# A minibinder against the helical face of an Up-regulated in Daf-2 domain

The target was a eukaryotic Up-regulated in Daf-2 domain-containing protein. Its binding site was a mostly helical surface, rich in alanine, valine and leucine and bordered by charged residues.

Target sequence: MKFTAALSAIALALATTCEAVTHRQAQVTVQNNTPNNILSISLVHKYSDNYKNEMQWPILHPGDGSWPLLTADYNTGITTTGRDWWLLTWYSEDLKTQYYTDPNNFRGVFDALDKVAPDAIQAVIGSAAALITSETGPVAAAAAAAAVALAKETTKYMFNSEGTDGFKQHILRSEDANAITNIIINGDGTVTFQSRSGTSSTVYTAKATKLE

The starting design, a 93-residue minibinder: SKVFDEIGEAFDMDEDQVQALEAVFQLLNHKSPRVKEHAKKIAVGLQKVLLARHPEAPEKFKKMFKPIIKILESGKDVTYEEIVKAMEELLAQ

All structures were predicted, and each mutation's effect was judged from a computed score for the interface, with nothing measured.

The binder faced the target mainly with its second and third helices. Each mutant was made from the template, meaning the best design so far.

## Helix 2 and the loop before it

The first mutant, E15K+E22K, reversed two charges on helix 2, where neither glutamate had steadily touched the target. Computed binding went up, and this became the template. The lysines made no steady contacts either, so direct interactions did not explain the gain. A longer-range electrostatic effect was one possibility.

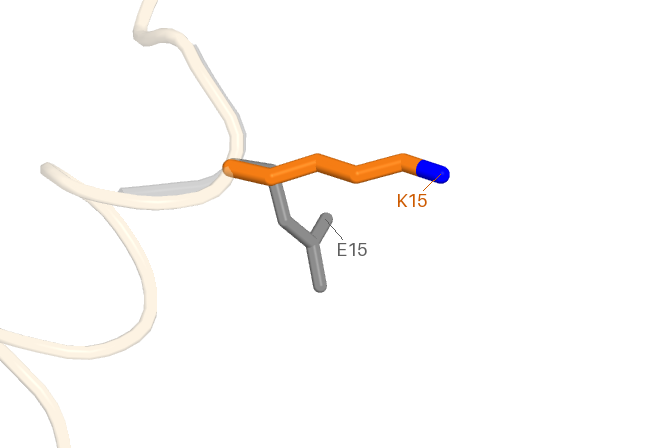
E15K, with the old side chain gray and the new one orange; target residues, blue in the close-ups, were too distant to draw here. The close-ups each come from a single predicted structure, whose polar contacts are dashed; the text follows the consensus of the predictions, so the two can differ.

Q17E altered a helix 2 glutamine that lay against target A149 and K152 and hydrogen-bonded to E153 and the backbone of A149. The mutant was inferior by the score. The glutamate gained a salt bridge to target K156 but lost both hydrogen bonds and sat near the negative E153. Trading a hydrogen-bond donor for a repelling charge probably outweighed the new bridge.

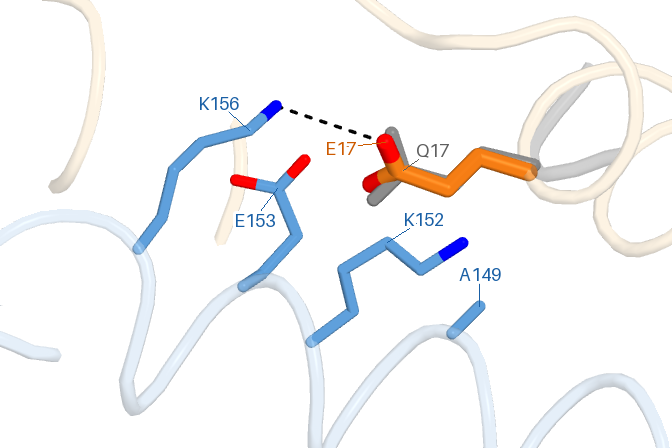
Q17E beside target A149, K152, E153 and K156.

D12V+A20Q changed a loop aspartate, linked to target K156 by a backbone hydrogen bond, and a helix 2 alanine resting on target A145. Computed binding went down. V12 had no steady partner, while Q20 still touched A145, and binder Q17 lost its hold on target A149. Either the lost loop contact or crowding by the larger glutamine could have been responsible.

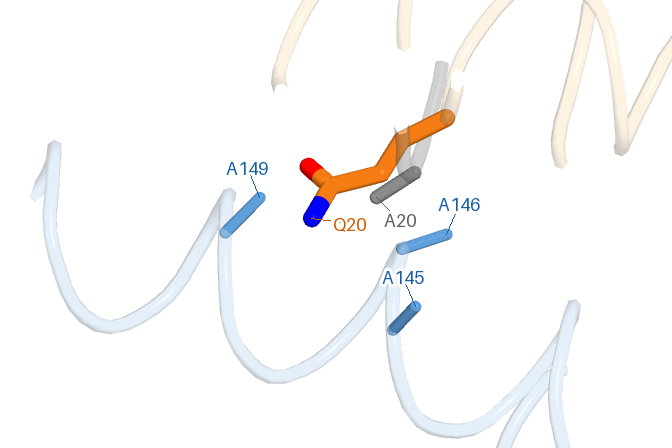
A20Q facing target A145, A146 and A149.

## Along helix 3

I42L exchanged an isoleucine lying against target S127 and A128 for its isomer. The result was inferior by the score. Leucine kept both partners and also reached target V124 and A146, but farther along, binder A52 lost target V116 and binder R53 lost its salt bridge to target D114. The different branching may have nudged the helix out of place.

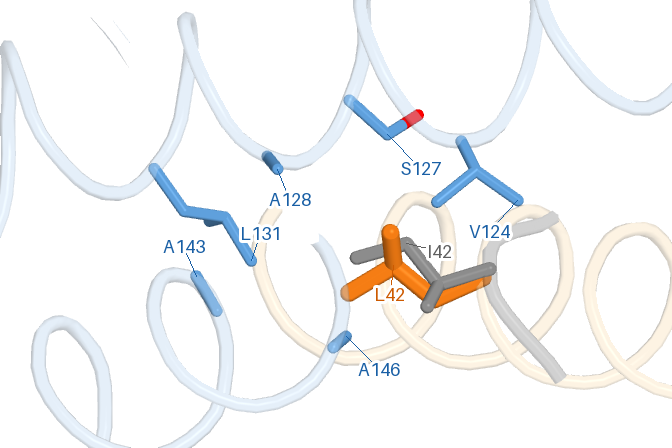
I42L among target V124, S127, A128 and A146.

Near the end of helix 3, R53Y replaced the arginine that paired with target D114 and hydrogen-bonded to the backbone of E153. Computed binding fell. Tyrosine lay against target V116, E153, T154 and Y157, yet its rigid ring apparently suited this spot less well than the flexible arginine.

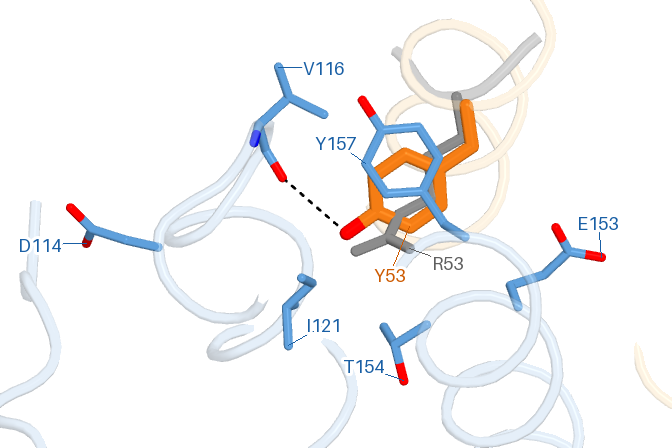
R53Y with target D114, V116, E153, T154 and Y157.

L46N put a polar amide where leucine had nestled against target V124 and L150. Computed binding went down sharply, and the binder could no longer be placed reliably on the target. Asparagine probably could not satisfy its hydrogen-bonding groups between these nonpolar side chains.

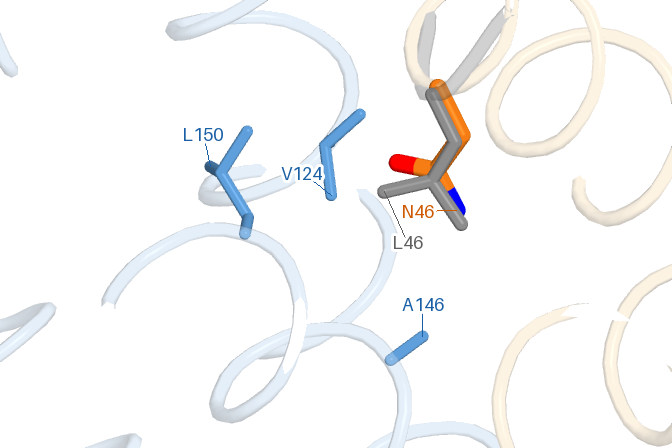
L46N laid onto the earlier design's pose, near target V124, A146 and L150.

## The flanks of the two helices

A23F+L50E changed a helix 2 alanine touching target A142 and a helix 3 leucine touching target E153. Computed binding stayed about level, so the template was kept. F23 still met A142, while E50 brought a like charge close to E153. Binder R53 gained a salt bridge to that same target glutamate, which may have offset the repulsion.

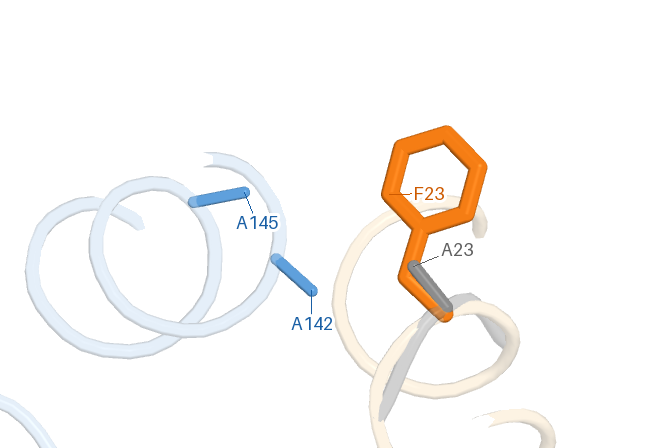
A23F beside target A142 and A145.

Q17E+R34K combined the earlier mutation opposite target A149, K152 and E153 with one in helix 3, where arginine hydrogen-bonded to target S134 and paired with E135. This mutant was inferior by the score. E17 again reached target K156 while sitting near E153, and K34 held neither of the arginine's partners. Since Q17E had lowered computed binding alone, it was the likelier cause.

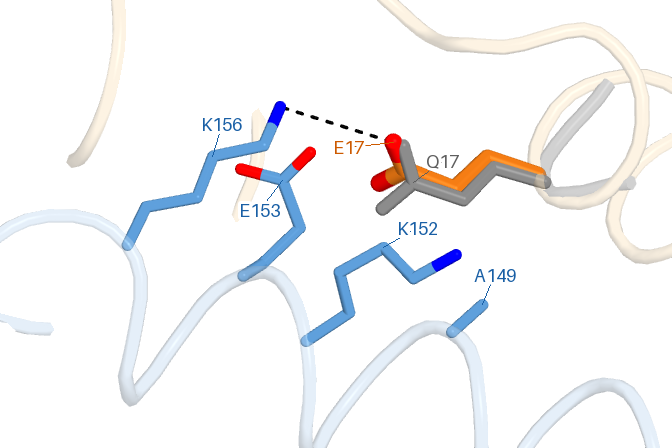
Q17E in the double mutant, with target A149, K152, E153 and K156.

## The end of helix 3

R53L placed a medium-sized aliphatic residue where arginine engaged target D114 and the E153 backbone. Computed binding went up, and the mutation was carried forward. Leucine gave up those polar links and settled against target V116, E153 and Y157. It plausibly fitted this partly nonpolar patch without the bulk of tyrosine.

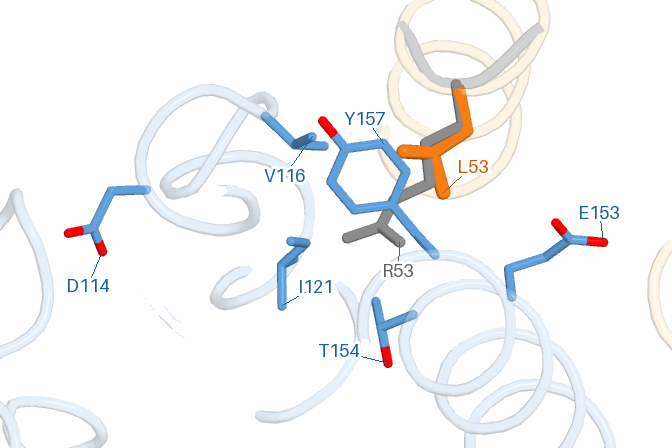
R53L with target D114, V116, E153 and Y157.

D16E+L53S lengthened a helix 2 aspartate that had no steady partner and removed the leucine lying on target V116, E153 and Y157. The mutant was about equal by the score, and the template retained D16 and L53. E16 remained unengaged. Serine hydrogen-bonded to E153 and touched Y157, with a backbone hydrogen bond there too, so polar contacts may have compensated for lost packing.

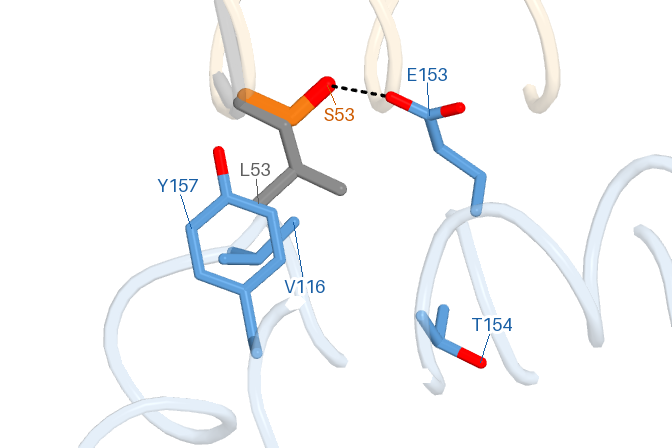
L53S near target V116, E153, T154 and Y157.

L53F brought an aromatic ring to the same patch of target V116, E153 and Y157. Computed binding dropped steeply. Phenylalanine kept these partners and added target L113 and T154, so the contacts alone did not explain the loss. Together with the tyrosine result, it suggested that this position accommodated rings poorly.

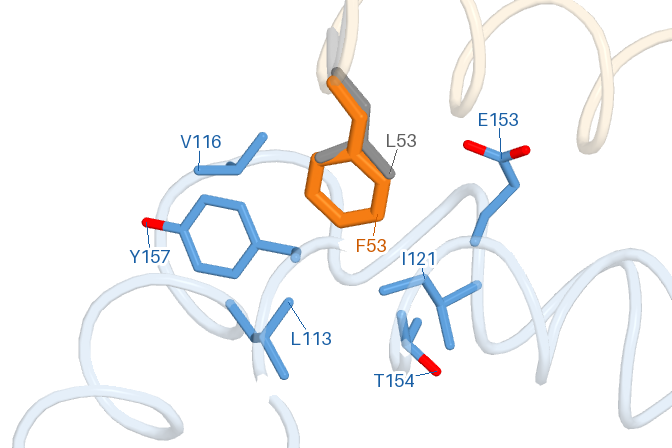
L53F among target L113, V116, E153, T154 and Y157.

## Around the nonpolar center

R34K+V35F changed neighbors early in helix 3: the arginine bonded to target S134 and E135, and a valine lying on E135 and V139. Computed binding hardly moved, leaving the template as it was. K34 lost the polar links, whereas F35 kept the valine's partners and added target L131. The effects may have cancelled, or both may have been small.

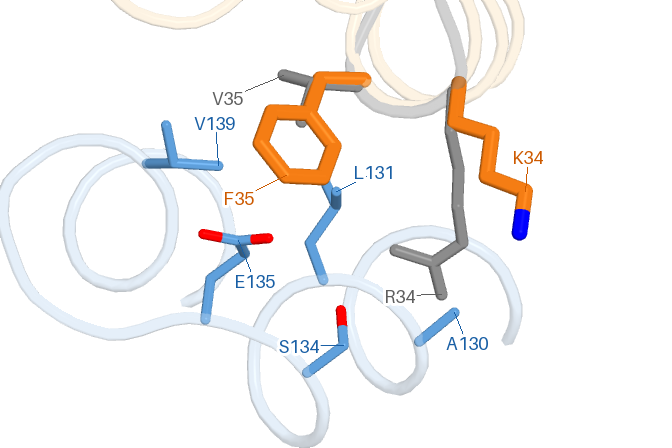
R34K+V35F with target L131, S134, E135 and V139.

H38Y+L50K altered two helix 3 residues. The histidine had touched target S127, A130 and L131, hydrogen-bonding to S127, and the leucine had rested on target E153. The pair was superior by the score and entered the template. Y38 kept the packing without the hydrogen bond, and K50 formed a salt bridge with E153, although binder Q17 lost its contacts with target K152 and E153. Charge pairing was a plausible reason for the gain, but neither mutation was tested alone.

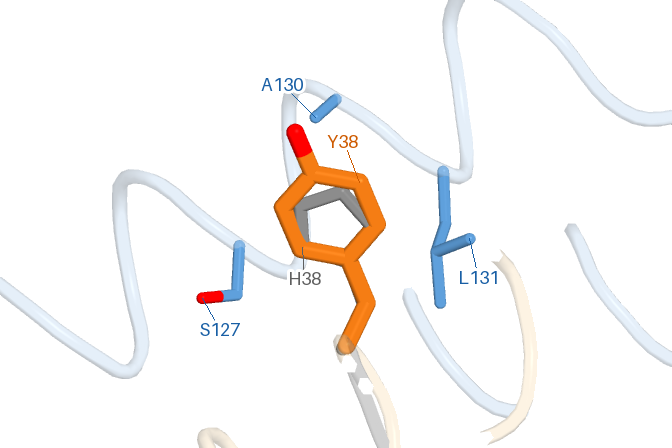
H38Y against target S127, A130 and L131.

K50R+A52Q replaced the lysine paired with target E153 and a nearby alanine touching target V116. The mutant was comparable by the score and was not adopted. Arginine preserved the salt bridge, while glutamine kept V116 and reached target A117, hydrogen-bonding to its backbone. At the edge of the site, that bond may merely have replaced one to water.

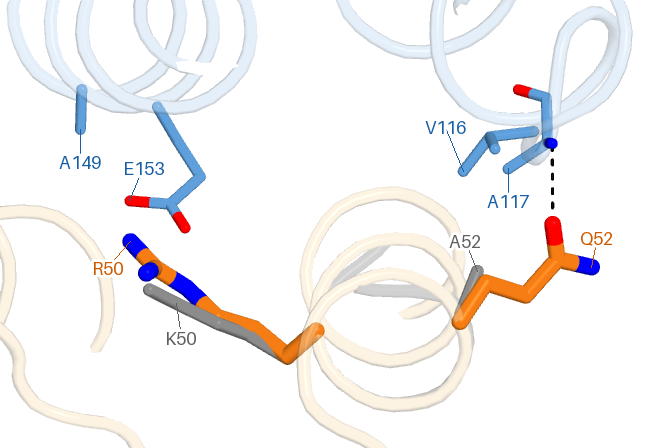
K50R+A52Q with target V116, A117, A149 and E153.

K41E+K48Q removed two helix 3 lysines, the first grazing target S127 and the second lying on target A120. The mutant was far inferior by the score, and no dependable arrangement of the complex emerged. Lost packing at A120 or the shift toward negative charge could have mattered, but the two mutations could not be separated.

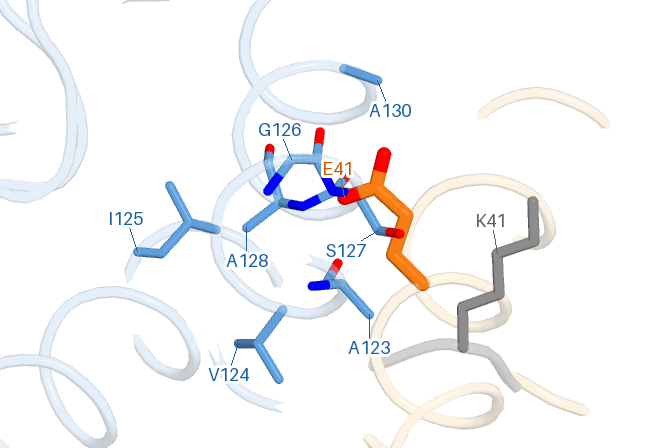
K41E laid onto the earlier design's pose, near target A123, V124, S127 and A130.

Back on helix 2, A23S added a hydroxyl to the alanine resting on target A142. Computed binding was essentially unchanged, and alanine stayed. Serine only brushed A142. As phenylalanine had also been tolerated here in a double mutant, this contact seemed to contribute little.

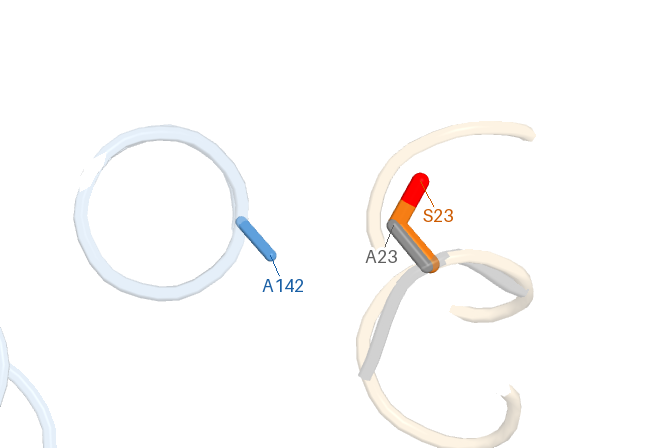
A23S beside target A142.

R34G+Y38K removed the arginine bonded to target S134 and E135 and the tyrosine covering target S127, A130 and L131. The mutant roughly tied with the template by the score and did not replace it. Glycine made no steady contact, while lysine still lay on A130 and L131. Its hydrocarbon stem may have stood in for the ring, and the arginine's links appeared dispensable.

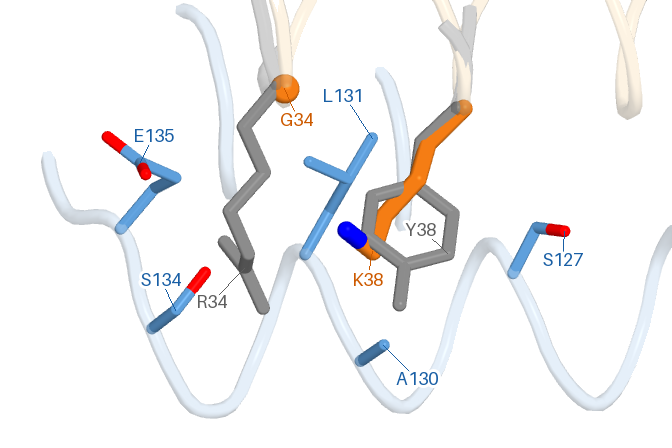
R34G+Y38K with target S127, A130, L131, S134 and E135.

## The whole interface

The best design carried E15K+E22K+H38Y+L50K+R53L. It was far superior to the start by the score, and its interface was predicted with confidence.

Final sequence: SKVFDEIGEAFDMDKDQVQALKAVFQLLNHKSPRVKEYAKKIAVGLQKVKLALHPEAPEKFKKMFKPIIKILESGKDVTYEEIVKAMEELLAQ

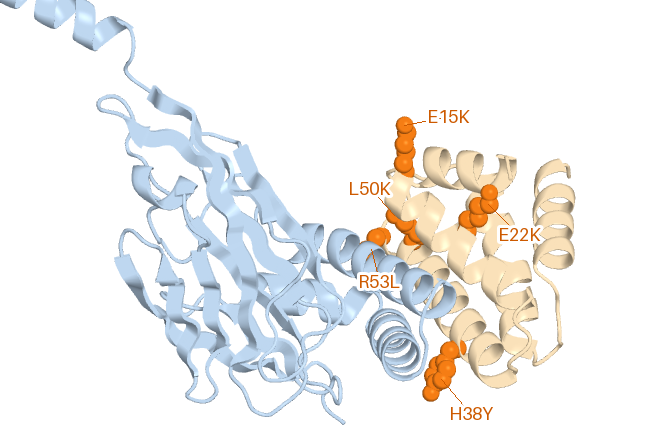
The final complex, with the target pale blue, the binder pale orange and the side chains that differed from the start as orange spheres.

The predictions favored a nonpolar center on helix 3, with binder L46 against target V124 and L150, and isoleucine over leucine at 42. Binder L27 and V49 extended this surface but were never varied. On helix 2, glutamine at 17 suited target A149 and its surroundings better than glutamate did.

At binder position 53, the predictions favored leucine against target V116 and Y157, with serine tolerated in a double mutant. Lysine at 50, opposite target E153, was favored together with tyrosine at 38, and arginine could keep that salt bridge. The lysine pair at 15 and 22 helped without steady contact, while positions 23 and 34 appeared permissive.

The changes to avoid, by these predictions, were a polar residue like asparagine at 46, an aromatic ring at 53, glutamate at 17, and the pairs D12V+A20Q and K41E+K48Q. Side chains that touched more of the target did not reliably raise computed binding.